The target was an HTH lacI-type domain-containing protein from Victivallales. Its site took in an exposed β-strand, the helices and loops beside it, and an arginine-bearing helical region near the N-terminus.

Target sequence: MPVTIHDLAKLAGLNASTISRALRNDPRVRKSTRELVRELARRHGYTPNLPARQLAAGRTGNIWFSFGSPQAAIELETAMALNDLVTRGKYDLQLVLHNNSPERLRQHLNKLCQKVADGVLVIPPGDTDACAGLTGLVNSLPVPVIMVDRYWAGLECPVVTSDNREPVRRMIDRCVEWGARSFYLEYAGSNPVSRNRAEAARACLAERNLPVLPYPDSGRIDNELPAAVLGNSGSFTPTGRAELYGAFFDGCDNSALRSFRHVIVCRQNFPAIAERAASILFGLLHDPEAEAPAFTEIPPREFLEL

The starting design, a 68-residue minibinder: MGEILLLMQGDKFALLVFPNDDDDSDTSPFLFEDKEELLEVAKEFLKYLGLPVVSDADNLEVDVDSLY

Predicted complex (target, then binder):
């Protein structure tokens, strides 16, 4: 059994973070401590777990996670949850970045046609409308594929995403409770997630006889009465004539918070999305004929008021 | 506090992430095919952990012998 960082920590009488720093020769760790840890690692045969490819017949032992570019919370949170789950299944997780480029996603899919990995989880480019030409390629992959978070029409693979309707209704109700009298929608993504959020918002506001306006490109809201801005993220700083409220997914930038009297944030449950997607993927890896839900929606983790 | 460990050996690139000062010696690495993707993801993990991000910080380099 290979020696771990935990084993080295016990041997040295140090915590694991000190062991990690010592192994990377951090000058904030005493020289004598760095030397002790290096010697213990050498003596006991510690090597970092650089993934070994354990090949079964016709398998690479790799699962790909293909996603745009790293973001602070959403994609990293998903990657961390996937790594734990995939490793328990005795696979290695390889991160591949398409940088929100449909062309780079196409390149990932072409490599997967050559079975360079045993399966793939994909958070597609934010502009999934631009990915429509990839539908045939995705549907013909010789390995299981799971779409995570975003998706587009015509996919035959399983999709695991957030509930994008009920959270919108709840956030609208909270803004109304705060006093919002008109609503500006900034669900501008070229994907079904943004369109579903916009549709839910319009339906909810129509039921309540509340006006809805498109969010102005300038960010200057000409509101005589308190208004709310509803969007995919809290990353913009509107100015308004009266009080403004905000309702967003995942977070709100500090600079944007200054524009709003109150903000409500729906935190999507990416760890639960990852768990469900990995579960479906392993089912298909074990039995390619297994039944899998075509479309799964995960409730939000929580709502936060800022 | 959390920390990351970048491992570079030949044409293999890996990232270990320790979100907290937990005693989790079984953290599994993320794999990458190239150094640029490793560094891009590592930089974002530093932001996620609330650690300083610098363009050529020693915190992003793991194999000191490869630098000498």
């Amino acid at each position: 059994m290979p020696v771990t960082i935990h084993d080295l920590a016990k041997l040295a009488g140090l915590n694991a973070s000190t062991i990690s720093r010592a192994l990377r020769n951090d000058p904030r760790v005493r020289k004598s401590t760095r030397e002790l840890v290096r010697e213990l690692a050498r003596r006991h045969g510690y090597t970092p777990n650089l993934p070994a490819r354990q090949l079964a017949a016709g398998r690479t032992g790799n699962i790909w996670f293909s996603f745009g570019s790293p973001q602070a919370a959403i994609e990293l949170e998903t990657a961390m949850a996937l790594n734990d789950l995939v490793t328990r299944g005795k696979y290695d997780l390889q991160l591949v970045l398409h940088n929100n480029s449909p062309e780079r996603l196409r390149q990932h899919l072409n490599k997967l046609c050559q079975k360079v990995a045993d399966g793939v989880l994909v958070i597609p480019p934010g502009d999934t409308d631009a990915c429509a030409g990839l539908t045939g390629l995705v549907n013909s992959l010789p390995v299981p594929v799971i779409m995570v978070d975003r998706y587009w029409a015509g996919l035959e693979c399983p999709v695991v995403t957030s509930d994008n309707r009920e959270p919108v209704r709840r956030m609208i109700d909270r803004c109304v409770e705060w006093g919002a009298r008109s609503f500006y929608l900034e669900y501008a993504g070229s994907n079904p997630v943004s369109r579903n959020r916009a549709e839910a918002a319009r339906a909810c506001l129509a039921e309540r006889n509340l006006p809805v306006l498109p969010y102005p490109d300038s960010g200057r809201i000409d509101n005589e009465l308190p208004a709310a801005v509803l969007g995919n993220s809290g990353s913009f700083t509107p100015t308004g004539r009266a009080e403004l409220y905000g309702a967003f997914f995942d977070g709100c930038d500090n600079s944007a918070l200054r524009s709003f009297r109150h903000v409500i944030v729906c935190r999507q449950n990416f760890p639960a999305i990852a768990e469900r997607a990995a579960s479906i993927l392993f089912g298909l890896l074990h039995d390619p004929e297994a039944e899998a839900p075509a479309f799964t929606e995960i409730p939000p983790r929580e709502f936060l008021e800022l | 506090m959390g920390e990351i460990l970048l491992l570079m050996q030949g044409d293999k690139f890996a990232l270990l992430v320790f979100p907290n000062d937990d005693d989790d010696s079984d953290t599994s690495p993320f794999l990458f095919e190239d150094k640029e993707e490793l560094l891009e993801v590592a930089k974002e993990f530093l932001k996620y952990l609330g650690l300083p991000v610098v363009s050529d910080a020693d915190n992003l380099e793991v194999d000191v012998d490869s630098l000498y």

All structures and changes in binding described here were computed, and none was measured.

In the starting model, binder L31 paired its backbone with target L93 and L95, joining the binder's third strand to the target's. Binder F30 lay against target A79, M80, N83, L93 and L95, while the binder's first helix covered target P70, L76, M80 and L97. Elsewhere, binder E3 formed salt bridges with target R21 and R24.

## Round 1: E44L

With E44L, recognition of the target was predicted to continue essentially unaltered. The glutamate in the binder's helix had rested against target P70, and leucine reached L76 as well. However, the pose shifted, separating binder E37 and V41 from their packing partners, target L97 and P70, so gains and losses may have cancelled. The starting design was retained.

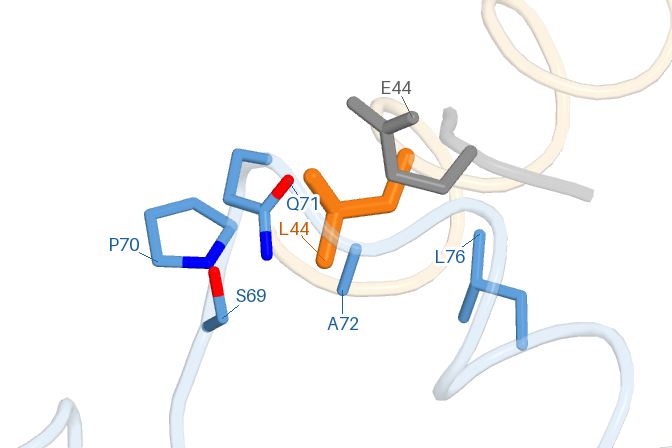
E44L is shown with the old side chain in gray, the new one in orange, and target S69, P70, Q71, A72 and L76 in blue. Here and below, any dashes link polar atoms that lie close in one sampled model; the text follows the consensus of the predictions, so the two can differ.

## Round 2: S28N

The next mutation was S28N, and predicted affinity worsened. The serine, in a binder loop, had made a backbone hydrogen bond with target N83 and touched T87. The variant could not be placed reliably on the target, leaving no contacts to explain the decline, and it was set aside.

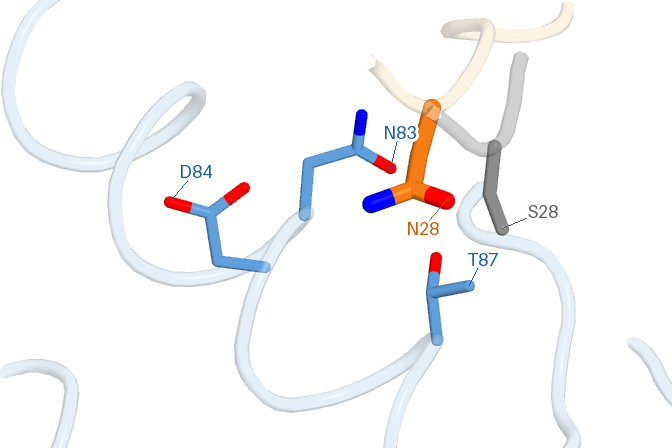
S28N is shown beside target N83, D84 and T87.

## Round 3: L31P

Modelled binding after L31P was sharply reduced. The leucine had lain against target D92 and Q94 while its backbone paired with L93 and L95. Proline lacks an amide hydrogen and fits poorly in a β-strand, so it probably broke that pairing, although no dependable pose emerged to show it. Leucine stayed.

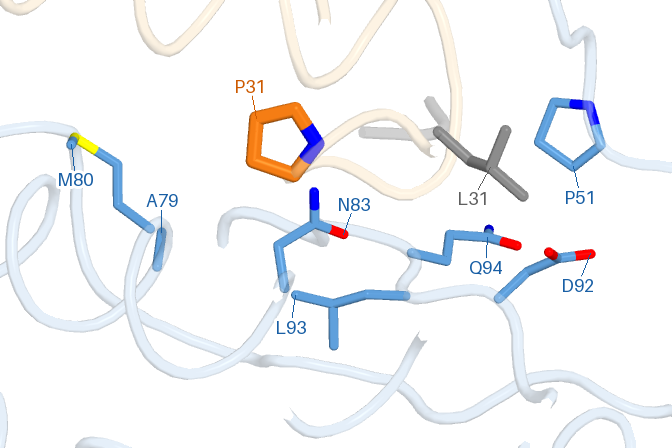
L31P is laid onto the earlier design's pose, near target residues including D92, L93 and Q94.

## Round 4: L16K

Under L16K, interaction with the target was predicted to be strongly favoured. Neither residue, on the binder's second strand, kept a steady contact with the target, but the pose moved. Binder M8 gained packing against target N49 and a backbone hydrogen bond with L50, and binder Q9 bonded to target D92. Meanwhile, binder E3 lost its bridge to target R24, and binder L7 left target P48. The benefit therefore seemed indirect, perhaps arising from how the binder's sheet settled. This variant became the best design so far.

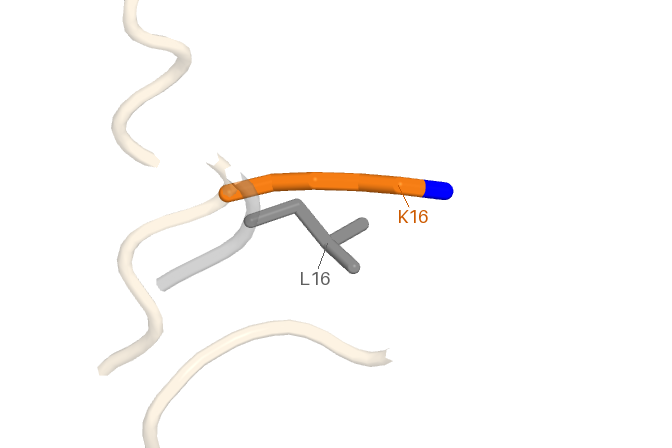
L16K is shown with the old binder laid onto the new pose and no target residue close enough to draw.

## Round 5: E33F

Once E33F was made, the binder was expected to grip far more loosely than the best design so far. This loop glutamate had only grazed target Q94, and the variant had no trustworthy pose. So slight a contact did not explain the loss, though a large aromatic group may have been unsuitable in polar surroundings. The mutation was dropped.

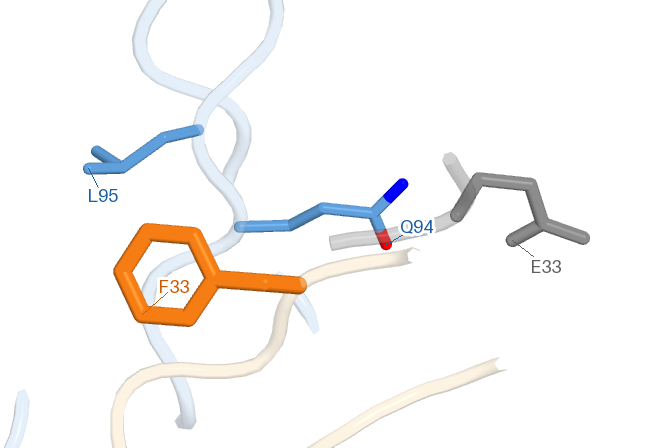
E33F is laid onto the earlier design's pose beside target Q94 and L95.

## Round 6: F32L

With F32L, computed recognition deteriorated greatly. Both side chains, on the binder's third strand, touched target L95. Yet the pose shifted: binder L7 and M8 lost their contacts with the target loop at N49 and L50, while binder E3 and F18 came against target R24. The larger ring may have braced the binder in a way leucine could not. Phenylalanine was kept.

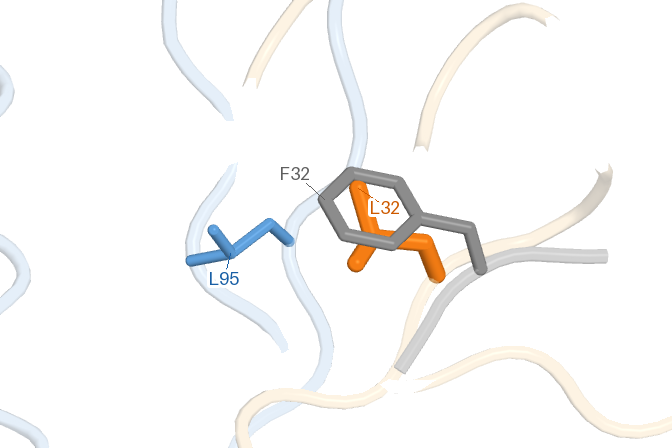
F32L is shown with target L95, the old binder laid onto the new pose.

## Round 7: D58G

D58G followed, and predicted affinity was maintained. Neither aspartate nor glycine in this binder loop had a lasting contact with the target, consistent with a charge that contributed little to recognition. The mutation was not carried forward.

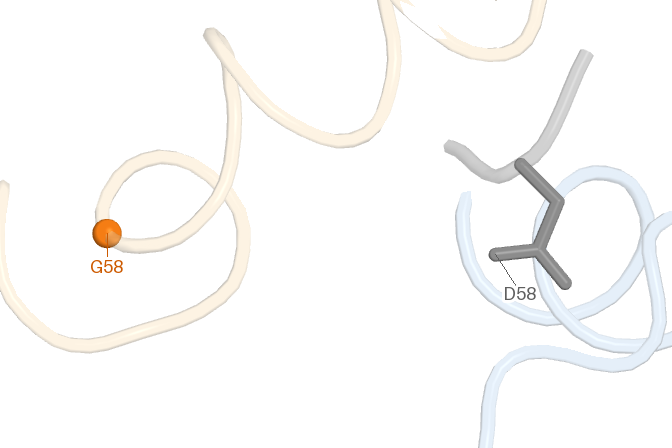
D58G is shown with the old binder laid onto the new pose and no target residue within drawing range.

## Round 8: F45N

Binding after F45N was predicted to be much weaker. The phenylalanine had extended from the binder's helix onto target L76 and M80, which asparagine scarcely reached. As the pose changed, binder E33 gained a hydrogen bond to target Q94, but binder L7 and M8 lost their hold on the target loop. A small polar amide was probably poor cover for this hydrophobic patch, and F45 remained.

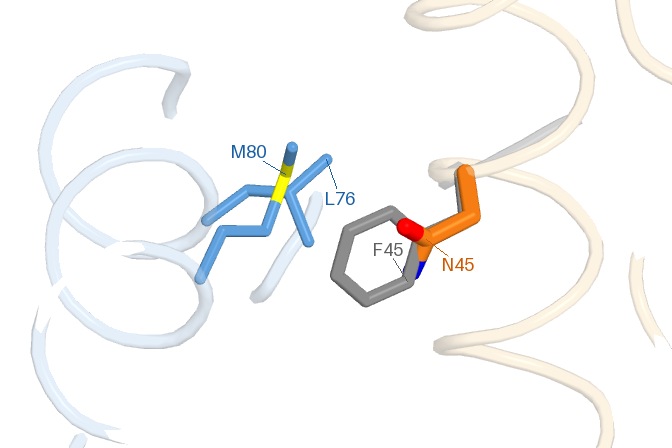
F45N is shown with target L76 and M80, the old binder laid onto the new pose.

## Round 9: L7F

In the L7F variant, the modelled interaction was favoured. The leucine on the binder's first strand had touched target L50, whereas phenylalanine found no steady partner. In the altered pose, binder E3 gained a salt bridge with target R21, while binder M8, Q9 and S28 lost hydrogen bonds to target L50, D92 and R53, respectively. These contacts did not readily explain the improvement. L7F joined L16K in the best design so far.

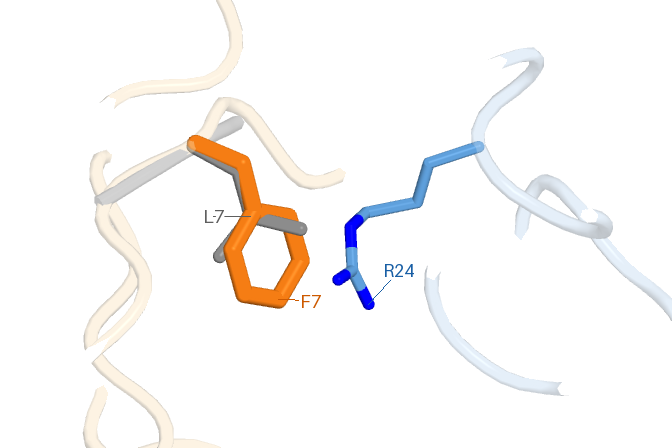
L7F is shown with target R24, the old binder laid onto the new pose.

## Round 10: E3F

Once E3F was made, the predicted grip was about as tight as that of the best design so far. The binder's first strand gave up its salt bridge to target R21, the phenylalanine made no stable contact, and the pose moved. That bridge thus appeared dispensable in this setting. E3 was retained.

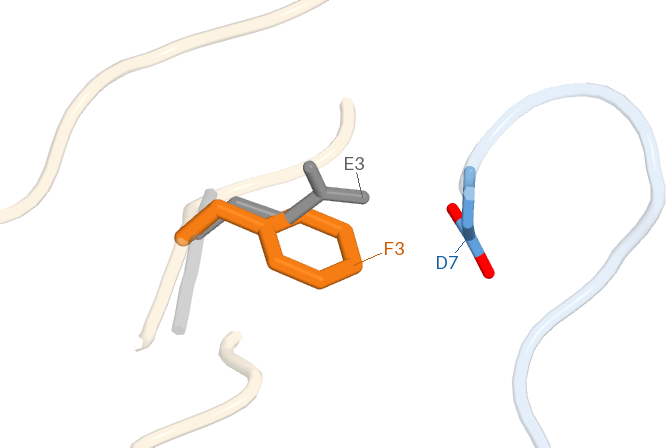
E3F is shown with target D7, the old binder laid onto the new pose.

## Round 11: L31M/V54Y

With L31M/V54Y, recognition was expected to continue much as before. Methionine preserved the leucine's packing against target D92 and Q94 and its backbone pairing with L93 and L95. Taken with the proline result, this suggested that an intact strand mattered more than the exact side chain. On the binder's fourth strand, where valine had had no steady contact, tyrosine lay against target R24 and hydrogen-bonded to R28. The pair brought no net gain and was left behind.

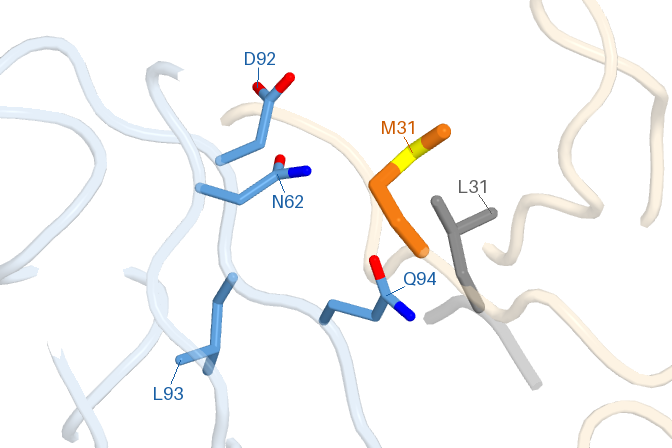
L31M is shown with target N62, D92, L93 and Q94.

## Round 12: S28N/E44G

Next came S28N/E44G, and predicted affinity improved. Like the serine, binder N28 made backbone hydrogen bonds with target N83 and T87 and bonded to D92. It also packed against T87 and hydrogen-bonded to the backbone of target Y91, as suits a longer polar side chain. In the binder's helix, glycine largely gave up the glutamate's contacts with target P70, Q71 and L76.

Binder D26 and T27 now touched target H6 and D84, and binder E40 gained a backbone hydrogen bond with target Q71. Binder E40 and V41 left target P70, and binder Y48 left target M80. S28N alone had fared worse in the starting design, so the gain may have depended on E44G or on the mutations adopted since, and neither member of the pair could be credited separately. Both entered the best design so far.

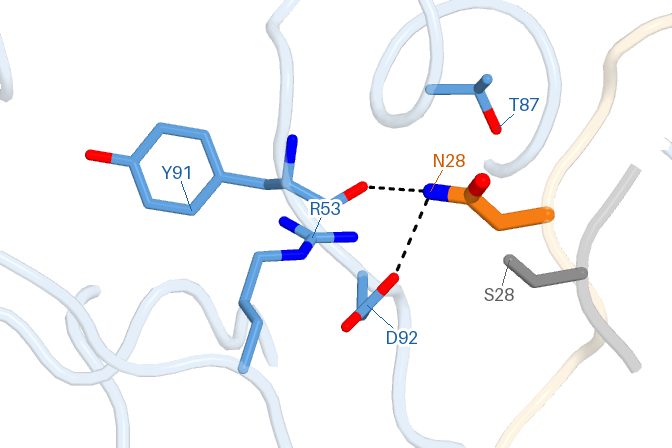
S28N is shown with target R53, T87, Y91 and D92.

## Round 13: D23K/F45H

Computed binding after D23K/F45H fell steeply. Binder D23, in a loop, had only brushed target N15 and A16, whereas binder F45 had covered target L76 and M80. The variant yielded no reliable pose. A penalty for a more polar residue at position 45 would agree with F45N, but the charge reversal could also have contributed. Neither mutation was kept.

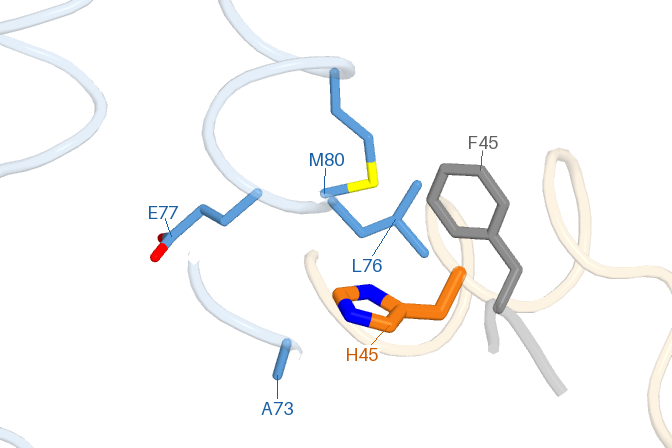
F45H is shown with target A73, L76, E77 and M80.

## Round 14: K43E/K47A

Under K43E/K47A, the predicted interaction was disfavoured. Both lysines in the binder's helix had lightly touched target Q71, and their replacements held no steady contact. The pose shifted, returning binder Y48 to target M80 but breaking the bond from binder M1 to target R21 and the bridges from binder E3 to target R21 and R24. The altered helix charge may have acted indirectly. Both lysines stayed.

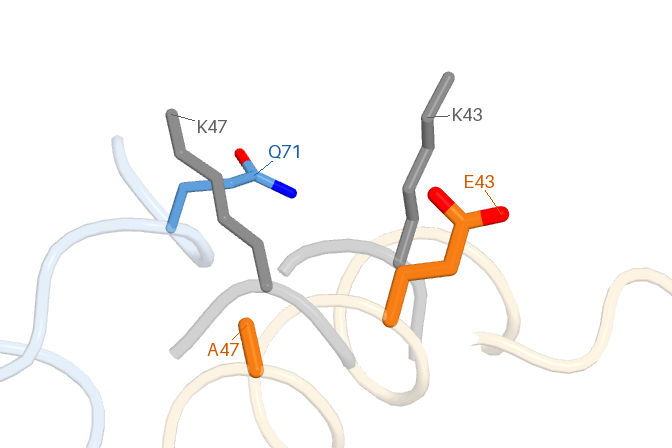
K43E/K47A is shown with target Q71.

## Round 15: E3D/D58E

Once E3D/D58E was made, the binder was predicted to grip more loosely than the best design so far. Binder E3 had bridged target R21 and R24, while the shorter aspartate bridged only R21 and touched S17. Binder position 58 still had no steady partner. Binder Y48 regained target M80, but binder D21, D26 and E40 lost contacts with target S17, H6 and L97, respectively. Since E3F had been tolerated earlier, these wider losses may have mattered more than the missing bridge. The pair was not adopted.

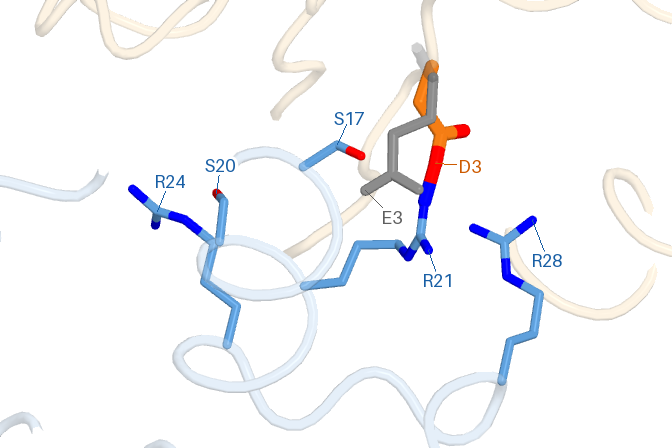
E3D is shown with target S17, S20, R21, R24 and R28.

## What the predictions favoured

The best design overall carried L7F/L16K/S28N/E44G and was predicted to bind far better than the start.

Its sequence: MGEILLFMQGDKFALKVFPNDDDDSDTNPFLFEDKEELLEVAKGFLKYLGLPVVSDADNLEVDVDSLY

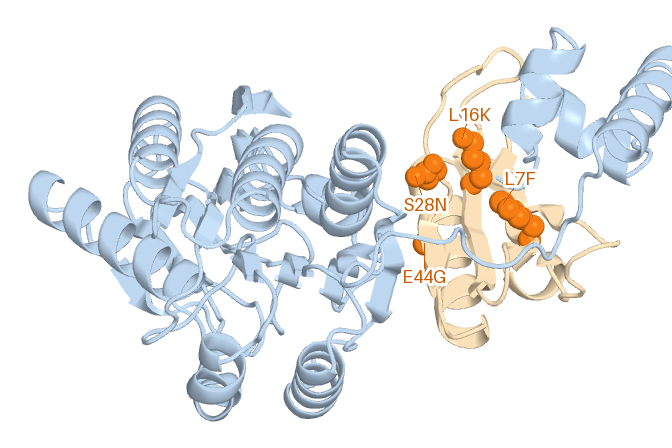
The whole final complex is shown with the target in pale blue, the binder in pale orange, and side chains that differ from the start as orange spheres.

The predictions favoured a binder strand paired with target L93 and L95, with a strand-compatible residue such as leucine or methionine at binder position 31 and phenylalanines on either side. Of those two, only F32 was tested, and leucine was a poor substitute. From the binder's helix, F45 covered target L76 and M80, supported by binder Y48 and L49, while binder E37, E40 and V41 met target L97.

Around this hydrophobic centre, the preferred model had a hydrogen-bonding loop, with binder N28 favoured in combination with G44. Binder K16 and F7 helped without steady target contacts. Binder E3 complemented target R21 and R24, although its charge had been dispensable in an earlier background.

The predictions argued against proline in the pairing strand, a polar residue at binder position 45 and phenylalanine at 33. They also disfavoured, less severely, S28N alone in the starting design and the pairs K43E/K47A and E3D/D58E.